# Reading a nanobody's interface with a DUF433 protein

Let's begin with the starting design, a nanobody of 113 residues, and how it sits on its target, a DUF433 domain-containing protein from Solibacteraceae.

Target sequence: MSAEKRARLNEIVSADPQLMHGTPCFRGTRVPVHLLLDDLKSGATINEFLAGCPSVPRSFVEAYLELAQDLVAECVVS

Starting nanobody: DVQLVESGGGLVQPGGSLRLSCAASESIISLSPMAWYRQGPGEQRELVAVIMRAGSTYYADSVKGRFTISRDNAKNMVYLLMSNLRPEDTAVYYCNRFDGDPWGQGTQVTVSS

Predicted structure:
């Protein structure tokens, strides 16, 4: 993973051992990042997720999904 | 605002089970992610479980595999089924909207031999 992609990830996700027992959360929130993907897999829209988690900025959700796509592509190519 | 009433707590032996209930005065439960929290003696309140509107769930590692959160939108109820209870599960348990305020009085769960 490139230093640029790692820096982008660190701006939107945190895994603080003293917060949610180190569960990766959207930075500045107590919302685990996996809940986004779990919601989407269950048929929820991004708008529905954001309505239920008002502490999470839309831009963080969009950046998370873009990074996930980029990282998958990077792993396959490299 | 919305009134949330927790019930179903009590004294139980280690390895036992309890089902906690959360009743809402309005149809808030079907419209919002719902969560259970707990606060043990001298401890900070911690998130235990979440159920999202679409039905996806989160559990704290300490309760994963033993606790199940569920929701009955028709009855305006949220439940927490607690199995294989341990003394460290002793706490006041609170129901609330995930990522929201304020808090109710909670229901006491005590696990002791």
């Amino acid at each position: 993973m490139s230093a640029e992609k790692r820096a982008r990830l660190n701006e939107i996700v945190s895994a603080d051992p003293q917060l949610m027992h180190g569960t990766p959360c959207f930075r500045g929130t107590r919302v685990p990042v996996h809940l986004l993907l779990d919601d989407l897999k269950s048929g929820a829209t991004i708008n529905e997720f954001l309505a239920g988690c008002p502490s999470v900025p839309r831009s963080f959700v969009e950046a998370y999904l873009e990074l996930a796509q980029d990282l998958v592509a990077e792993c396959v190519v490299s | 605002d919305v009134q949330l009433v927790e019930s179903g707590g009590g004294l139980v032996q280690p390895g036992g089970s309890l089902r906690l209930s959360c009743a809402a005065s309005e149809s808030i439960i079907s419209l919002s992610p719902m969560a259970w929290y707990r606060q043990g003696p001298g401890e900070q309140r911690e998130l235990v479980a979440v159920i999202m509107r679409a039905g996806s769930t989160y559990y704290a590692d300490s309760v994963k595999g033993r606790f199940t959160i569920s929701r009955d939108n028709a009855k305006n109820m949220v439940y927490l089924l607690m199995s294989n209870l341990r003394p460290e599960d002793t706490a006041v348990y609170y129901c609330n909207r995930f990522d929201g305020d304020p808090w109710g009085q909670g229901t006491q769960v005590t696990v002791s031999s």

We number each chain sequentially, without an antibody numbering scheme. Every structure and every change in binding here is a computer's prediction, not an experimental observation.

The nanobody's CDR2 lies against a target helix: M52 touches the target's L35, D39 and F49, S56 hydrogen-bonds to its D39, and Y58 covers its M20, P32, H34 and L35. In CDR3, F98 rests on the target's V31, L35 and C53, while D99 hydrogen-bonds to its S55. CDR1's P33 meets target G52, and framework residues E46 and L47 reach target H21 and M20.

Each step alters the best design so far, which we call the template.

## 1. A54G and Y58R

With A54G and Y58R, both in CDR2, the nanobody is predicted to bind worse. A54 only grazes the target, but Y58 covers a largely nonpolar patch, which a flexible, charged arginine may suit poorly. The variant has no reliable pose, so we can only infer the cause.

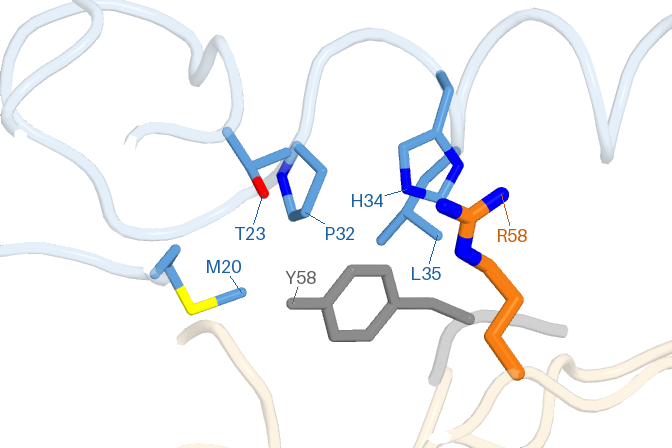
Y58R near target M20, P32, H34 and L35, with the old side chain gray, the new one orange and the target's residues blue. Throughout, dashed lines are the polar contacts of just the one model drawn; the text counts only contacts that most of the models share.

## 2. S56P and F98K

S56P in CDR2 and F98K in CDR3 come out far behind in the prediction. Proline lacks the hydroxyl that serine offers target D39, and lysine brings a charge to the nonpolar site around target V31 and L35. Either could explain why no dependable pose emerges.

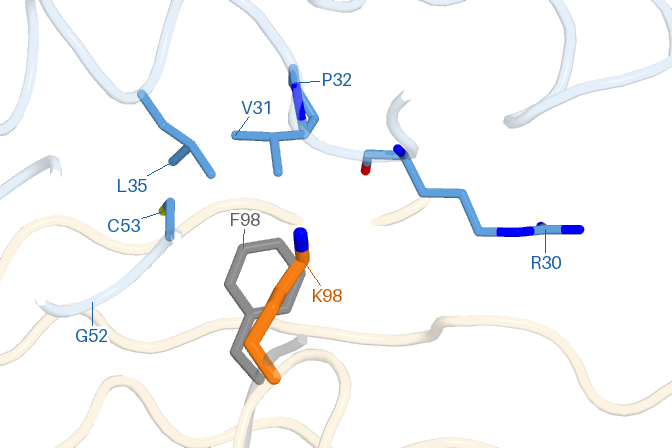
F98K, laid onto the earlier pose, near target V31, L35 and C53.

## 3. S56Y

We try S56Y alone, and the predicted effect is negative. The small serine fits against target D38 and bonds to target D39. Tyrosine carries its hydroxyl much farther out, perhaps too far in this arrangement, though the variant's placement is too uncertain to tell.

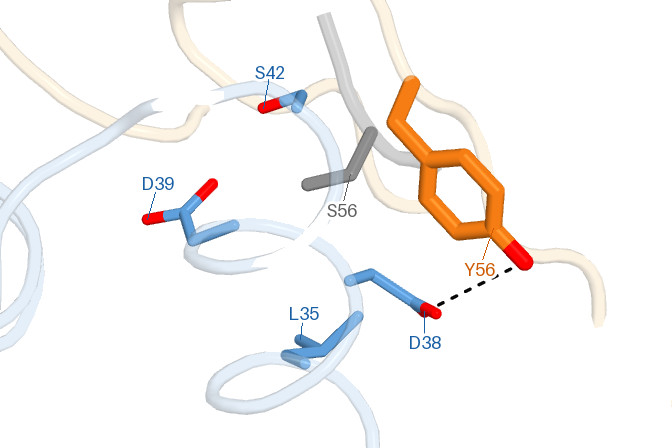
S56Y beside target L35, D38, D39 and S42.

## 4. M52W and Y58E

Next, M52W with Y58E in CDR2 is predicted to bind worse, and its pose is unresolved. Rigid tryptophan may not fit where methionine bends against target L35, D39 and F49. Glutamate, meanwhile, replaces an aromatic ring with a negative charge near an already acidic helix.

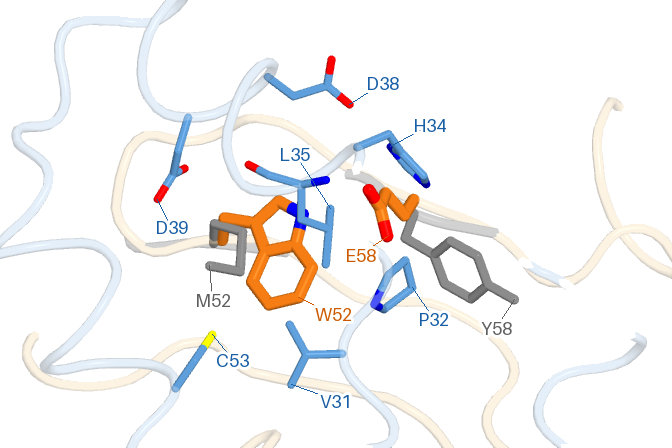
M52W and Y58E, laid onto the earlier pose, near target H34, L35, D38 and D39.

## 5. S56I and T57Q

For the CDR2 neighbors S56I and T57Q, the predicted effect is strongly negative. Isoleucine cannot make serine's hydrogen bond to target D39, and glutamine lengthens a residue that just brushes target L35 and D38. Without a trustworthy pose, we cannot divide the blame.

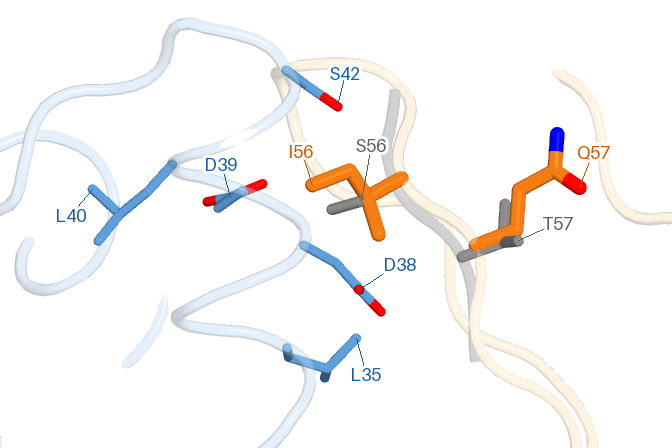
S56I and T57Q, laid onto the earlier pose, near target L35, D38 and D39.

## 6. A54S and Y58L

A54S and Y58L put the design far behind in the prediction, with no clear placement. Serine adds a hydroxyl at CDR2's light contact with target D39, S42 and A44. Leucine keeps position 58 hydrophobic but lacks tyrosine's flat face, so greasiness alone may not suffice there.

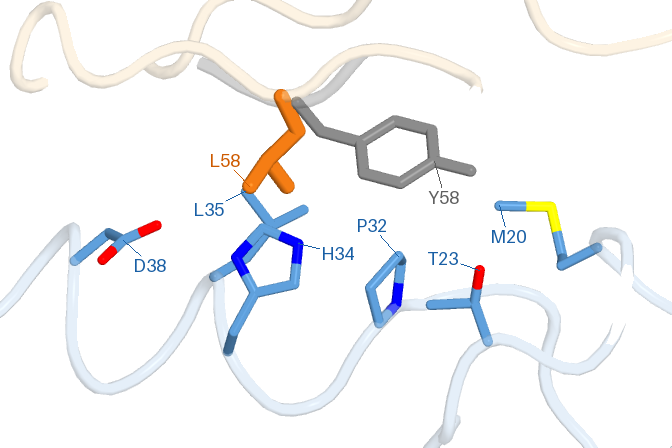
Y58L, laid onto the earlier pose, near target M20, P32, H34 and L35.

## 7. F98W

The single CDR3 change F98W is predicted to bind much worse. Phenylalanine sits among target V31, L35 and C53, and tryptophan keeps the aromatic character while adding bulk. Crowding is a reasonable inference, although there is no firm pose to show it.

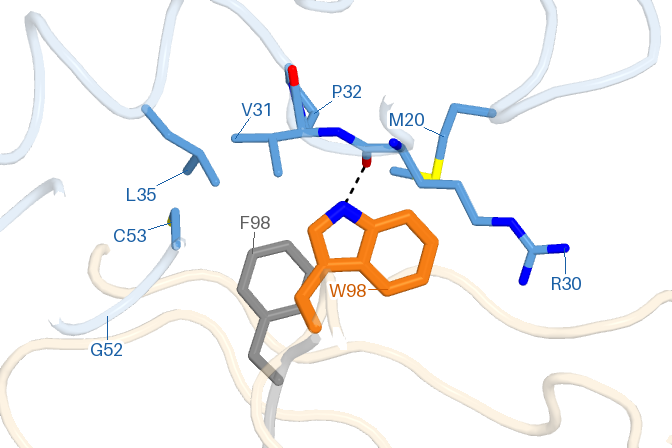
F98W among target R30, V31, L35 and C53.

## 8. P33E and F98G

P33E in CDR1 and F98G in CDR3 come out far behind in the prediction. Glutamate puts a charge where proline rests on target G52, and glycine removes the whole side chain that covers target V31, L35 and C53. The modelled complex no longer settles convincingly.

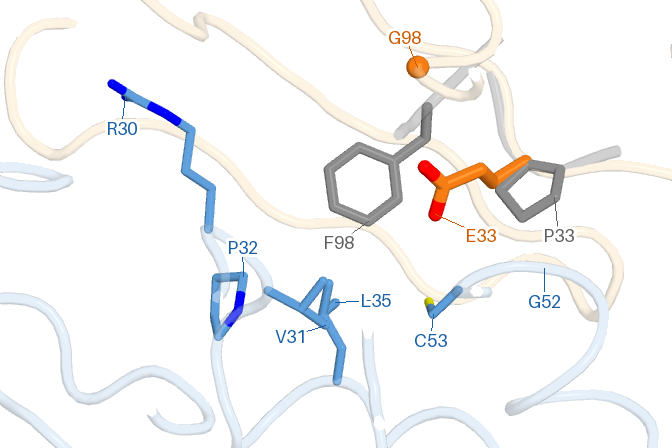
F98G and P33E, laid onto the earlier pose, near target V31, L35, G52 and C53.

## 9. S32F and P33T

With S32F and P33T in CDR1, the predicted effect is positive. S32 has no lasting contact, whereas F32 lies against target P54, a favorable pairing of rings. T33 touches target G52 and C53 and forms a backbone-to-backbone hydrogen bond with that glycine. Unlike proline, threonine has a backbone NH to donate.

The pose also shifts. Framework Y37 reaches target M20, and Q44 reaches target P17 and H21, while S56, Y58 and F98 each give up some packing. The credit belongs to the pair, which enters the template.

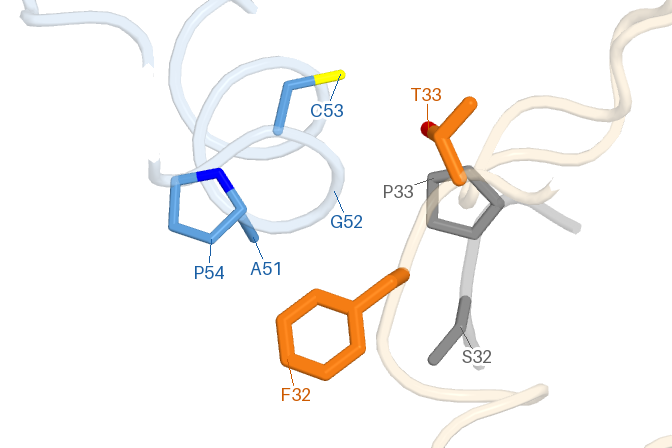
P33T and S32F against target G52, C53 and P54.

## 10. R53P and S56E

R53P with S56E, both in CDR2, is predicted to bind much worse. Proline removes arginine's contact with target A51 and G52 and constrains the loop. Glutamate replaces a hydrogen bond to target D39 with likely repulsion. Both explanations are tentative, since the pose is unreliable.

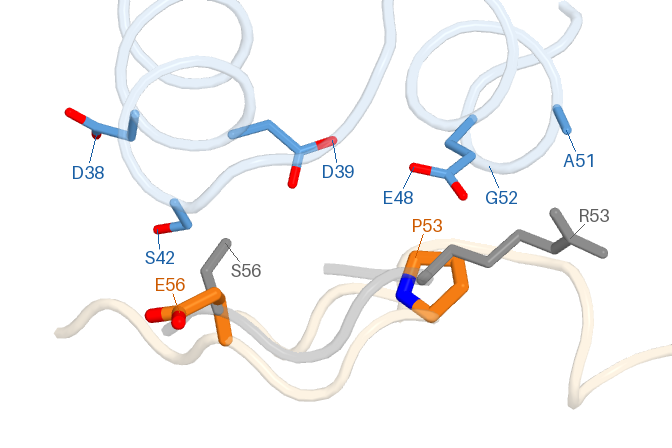
S56E and R53P near target D38, D39, A51 and G52.

## 11. R53I and R97Q

R53I in CDR2 and R97Q in CDR3 come out about level in the prediction. Isoleucine keeps the contact with target A51 and G52 and adds target E48, suggesting that charge is dispensable at 53. Q97 only skims target R30, losing a backbone hydrogen bond, while the binder's D99 moves toward that arginine. We keep the existing template.

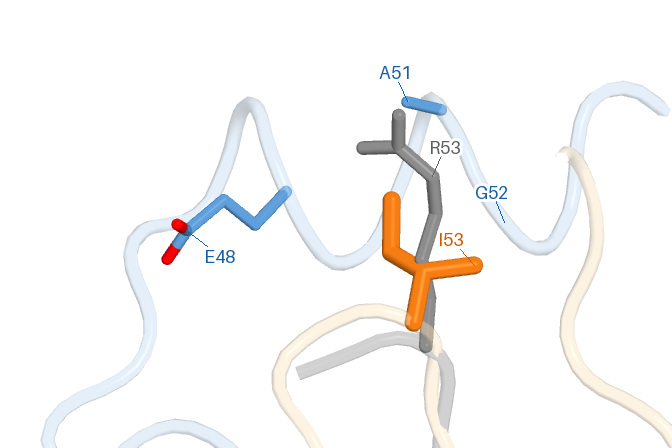
R53I beside target E48, A51 and G52.

## 12. L31F and R53G

For L31F in CDR1 and R53G in CDR2, the predicted effect is strongly negative. Both positions face target A51 and G52, leucine only lightly. One change adds bulk there and the other strips away a packing side chain, leaving no credible pose.

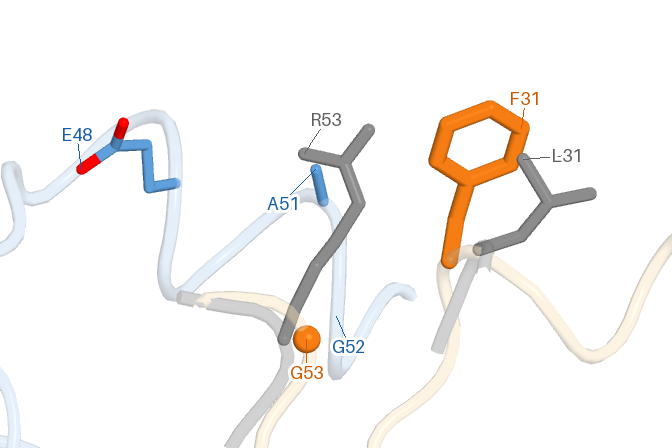
R53G and L31F near target E48, A51 and G52.

## 13. I29V and S56Y

I29V in CDR1 and S56Y in CDR2 come out ahead in the prediction. Position 29 has no stable target contact before or after. Y56 trades serine's bond to target D39 for packing along target D38 and S42. Binder A54 also settles on target A44, and Y37 bonds to target R30.

Recall that S56Y alone fares worse in step 3. The shifted pose may now accommodate the ring, or I29V may help indirectly. We carry both changes forward.

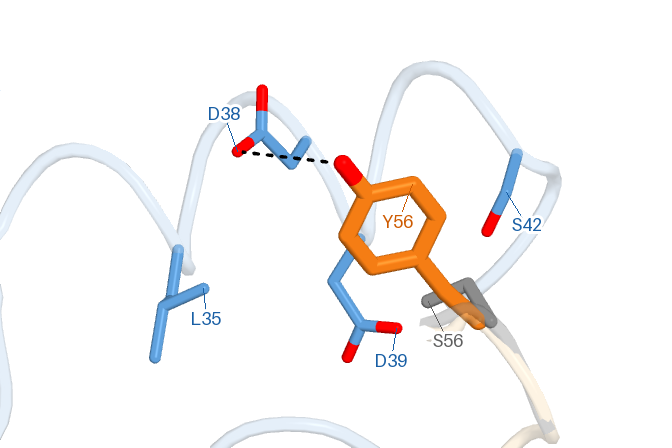
S56Y beside target L35, D38, D39 and S42.

## 14. V50T and Y58D

The CDR2 pair V50T and Y58D is predicted to bind much worse. Polar threonine nearly loses valine's contact with target L35. D58 still touches that leucine and hydrogen-bonds to target H34, but sits near the like charge of target D38. Binder T33 also loses its packing. Repulsion and loosening plausibly outweigh the new bond.

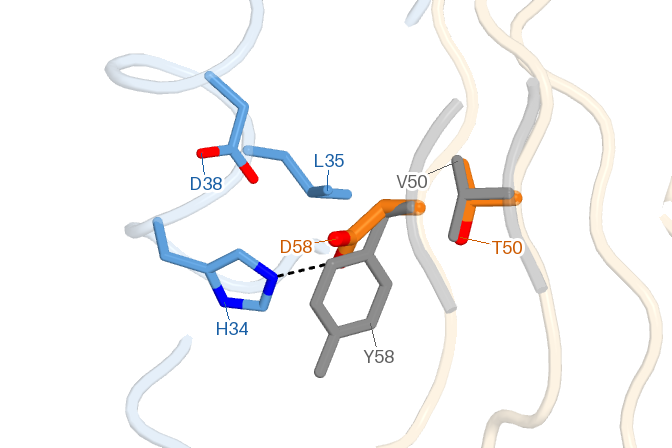
Y58D and V50T near target H34, L35 and D38.

## 15. L31K and T33A

L31K and T33A, both in CDR1, have a positive predicted effect and join the template. Lysine, like leucine, only grazes target A51 and G52. Alanine gives up threonine's packing but keeps the backbone bond to target G52. Hydrogen bonds from binder Y37 and D99 are also lost, so the contacts do not explain this gain.

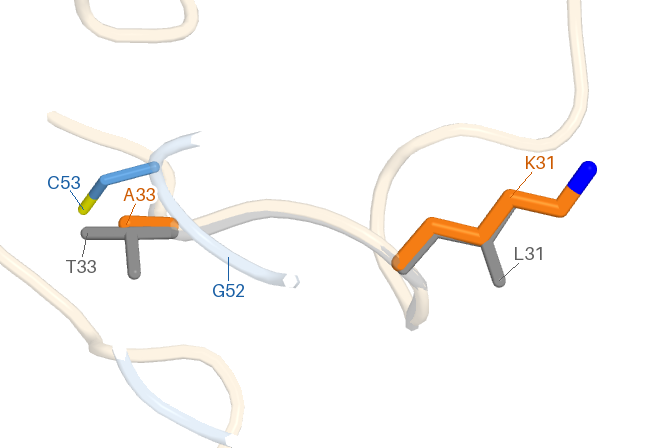
T33A and L31K with target G52 and C53.

## 16. K31F and D99T

K31F in CDR1 and D99T in CDR3 fall far behind in the prediction, without a secure pose. Threonine removes a negative charge from the residue touching target S55. Phenylalanine at 31 also features in step 12's loss, but is never tested alone.

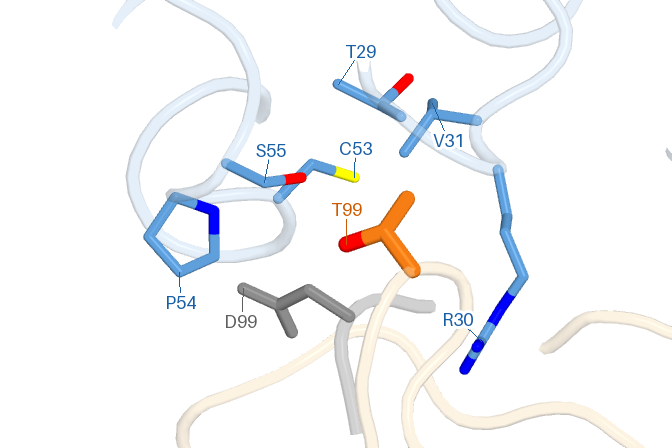
D99T, laid onto the earlier pose, near target R30, P54 and S55.

## 17. Y58I and R97V

With Y58I in CDR2 and R97V in CDR3, the design is predicted to bind much worse. Isoleucine removes the ring covering target H34 and L35. Valine, branched near the main chain, might disturb position 97's backbone bond to target R30, but the pose is too doubtful to check.

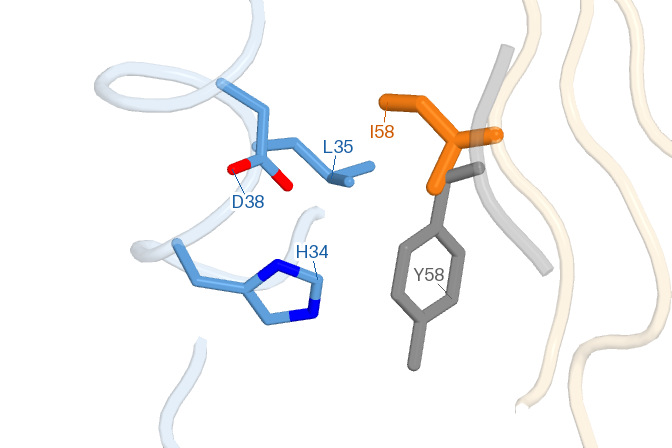
Y58I near target H34, L35 and D38.

## 18. F98L

F98L, alone in CDR3, comes out ahead in the prediction and becomes the template. Leucine keeps the backbone bond to target R30 and the packing on target V31, while releasing target P32, L35 and C53. Binder Y37 now engages target R30, and D99 reaches target V31. Perhaps a smaller hydrophobic side chain lets its neighbors settle closer.

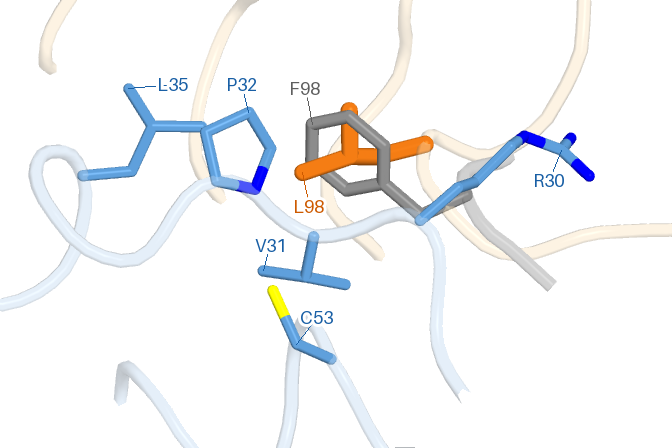
F98L among target R30, V31, P32, L35 and C53.

## What this target wants

The best design comes from step 18 and is predicted to bind far better than the start. It carries I29V, L31K, S32F, P33A, S56Y and F98L, and its modelled interface is confident.

Final nanobody: DVQLVESGGGLVQPGGSLRLSCAASESIVSKFAMAWYRQGPGEQRELVAVIMRAGYTYYADSVKGRFTISRDNAKNMVYLLMSNLRPEDTAVYYCNRLDGDPWGQGTQVTVSS

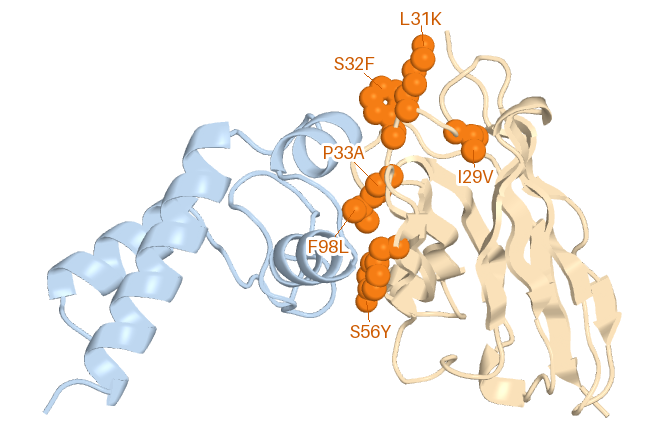
The final complex, with the target pale blue, the binder pale orange and side chains that differ from the start as orange spheres.

In CDR1, the predictions favor an aromatic ring at 32 against target P54 and a small residue at 33 whose backbone can bond to target G52. In CDR2, they favor nonpolar V50 and M52 on target L35, a packing side chain at 53, and tyrosine at 58. Every replacement of that tyrosine loses, though always alongside another change. Tyrosine at 56 suits target D38 and S42 in the later design.

In CDR3, they favor a medium-sized hydrophobic residue at 98 and retain D99 to bond with target S55. Target R30 is a hub, held by the binder's backbone at 97, 98 and 100, a salt bridge from D101, and framework Y37 and W103. Framework Q44, E46 and L47 cover the target loop from P17 to H21.

The predictions argue against tryptophan at 98 and, less directly because the changes come in pairs, against lysine or glycine there, phenylalanine at 31, and acidic residues at 56 or 58 facing the target's D38 and D39.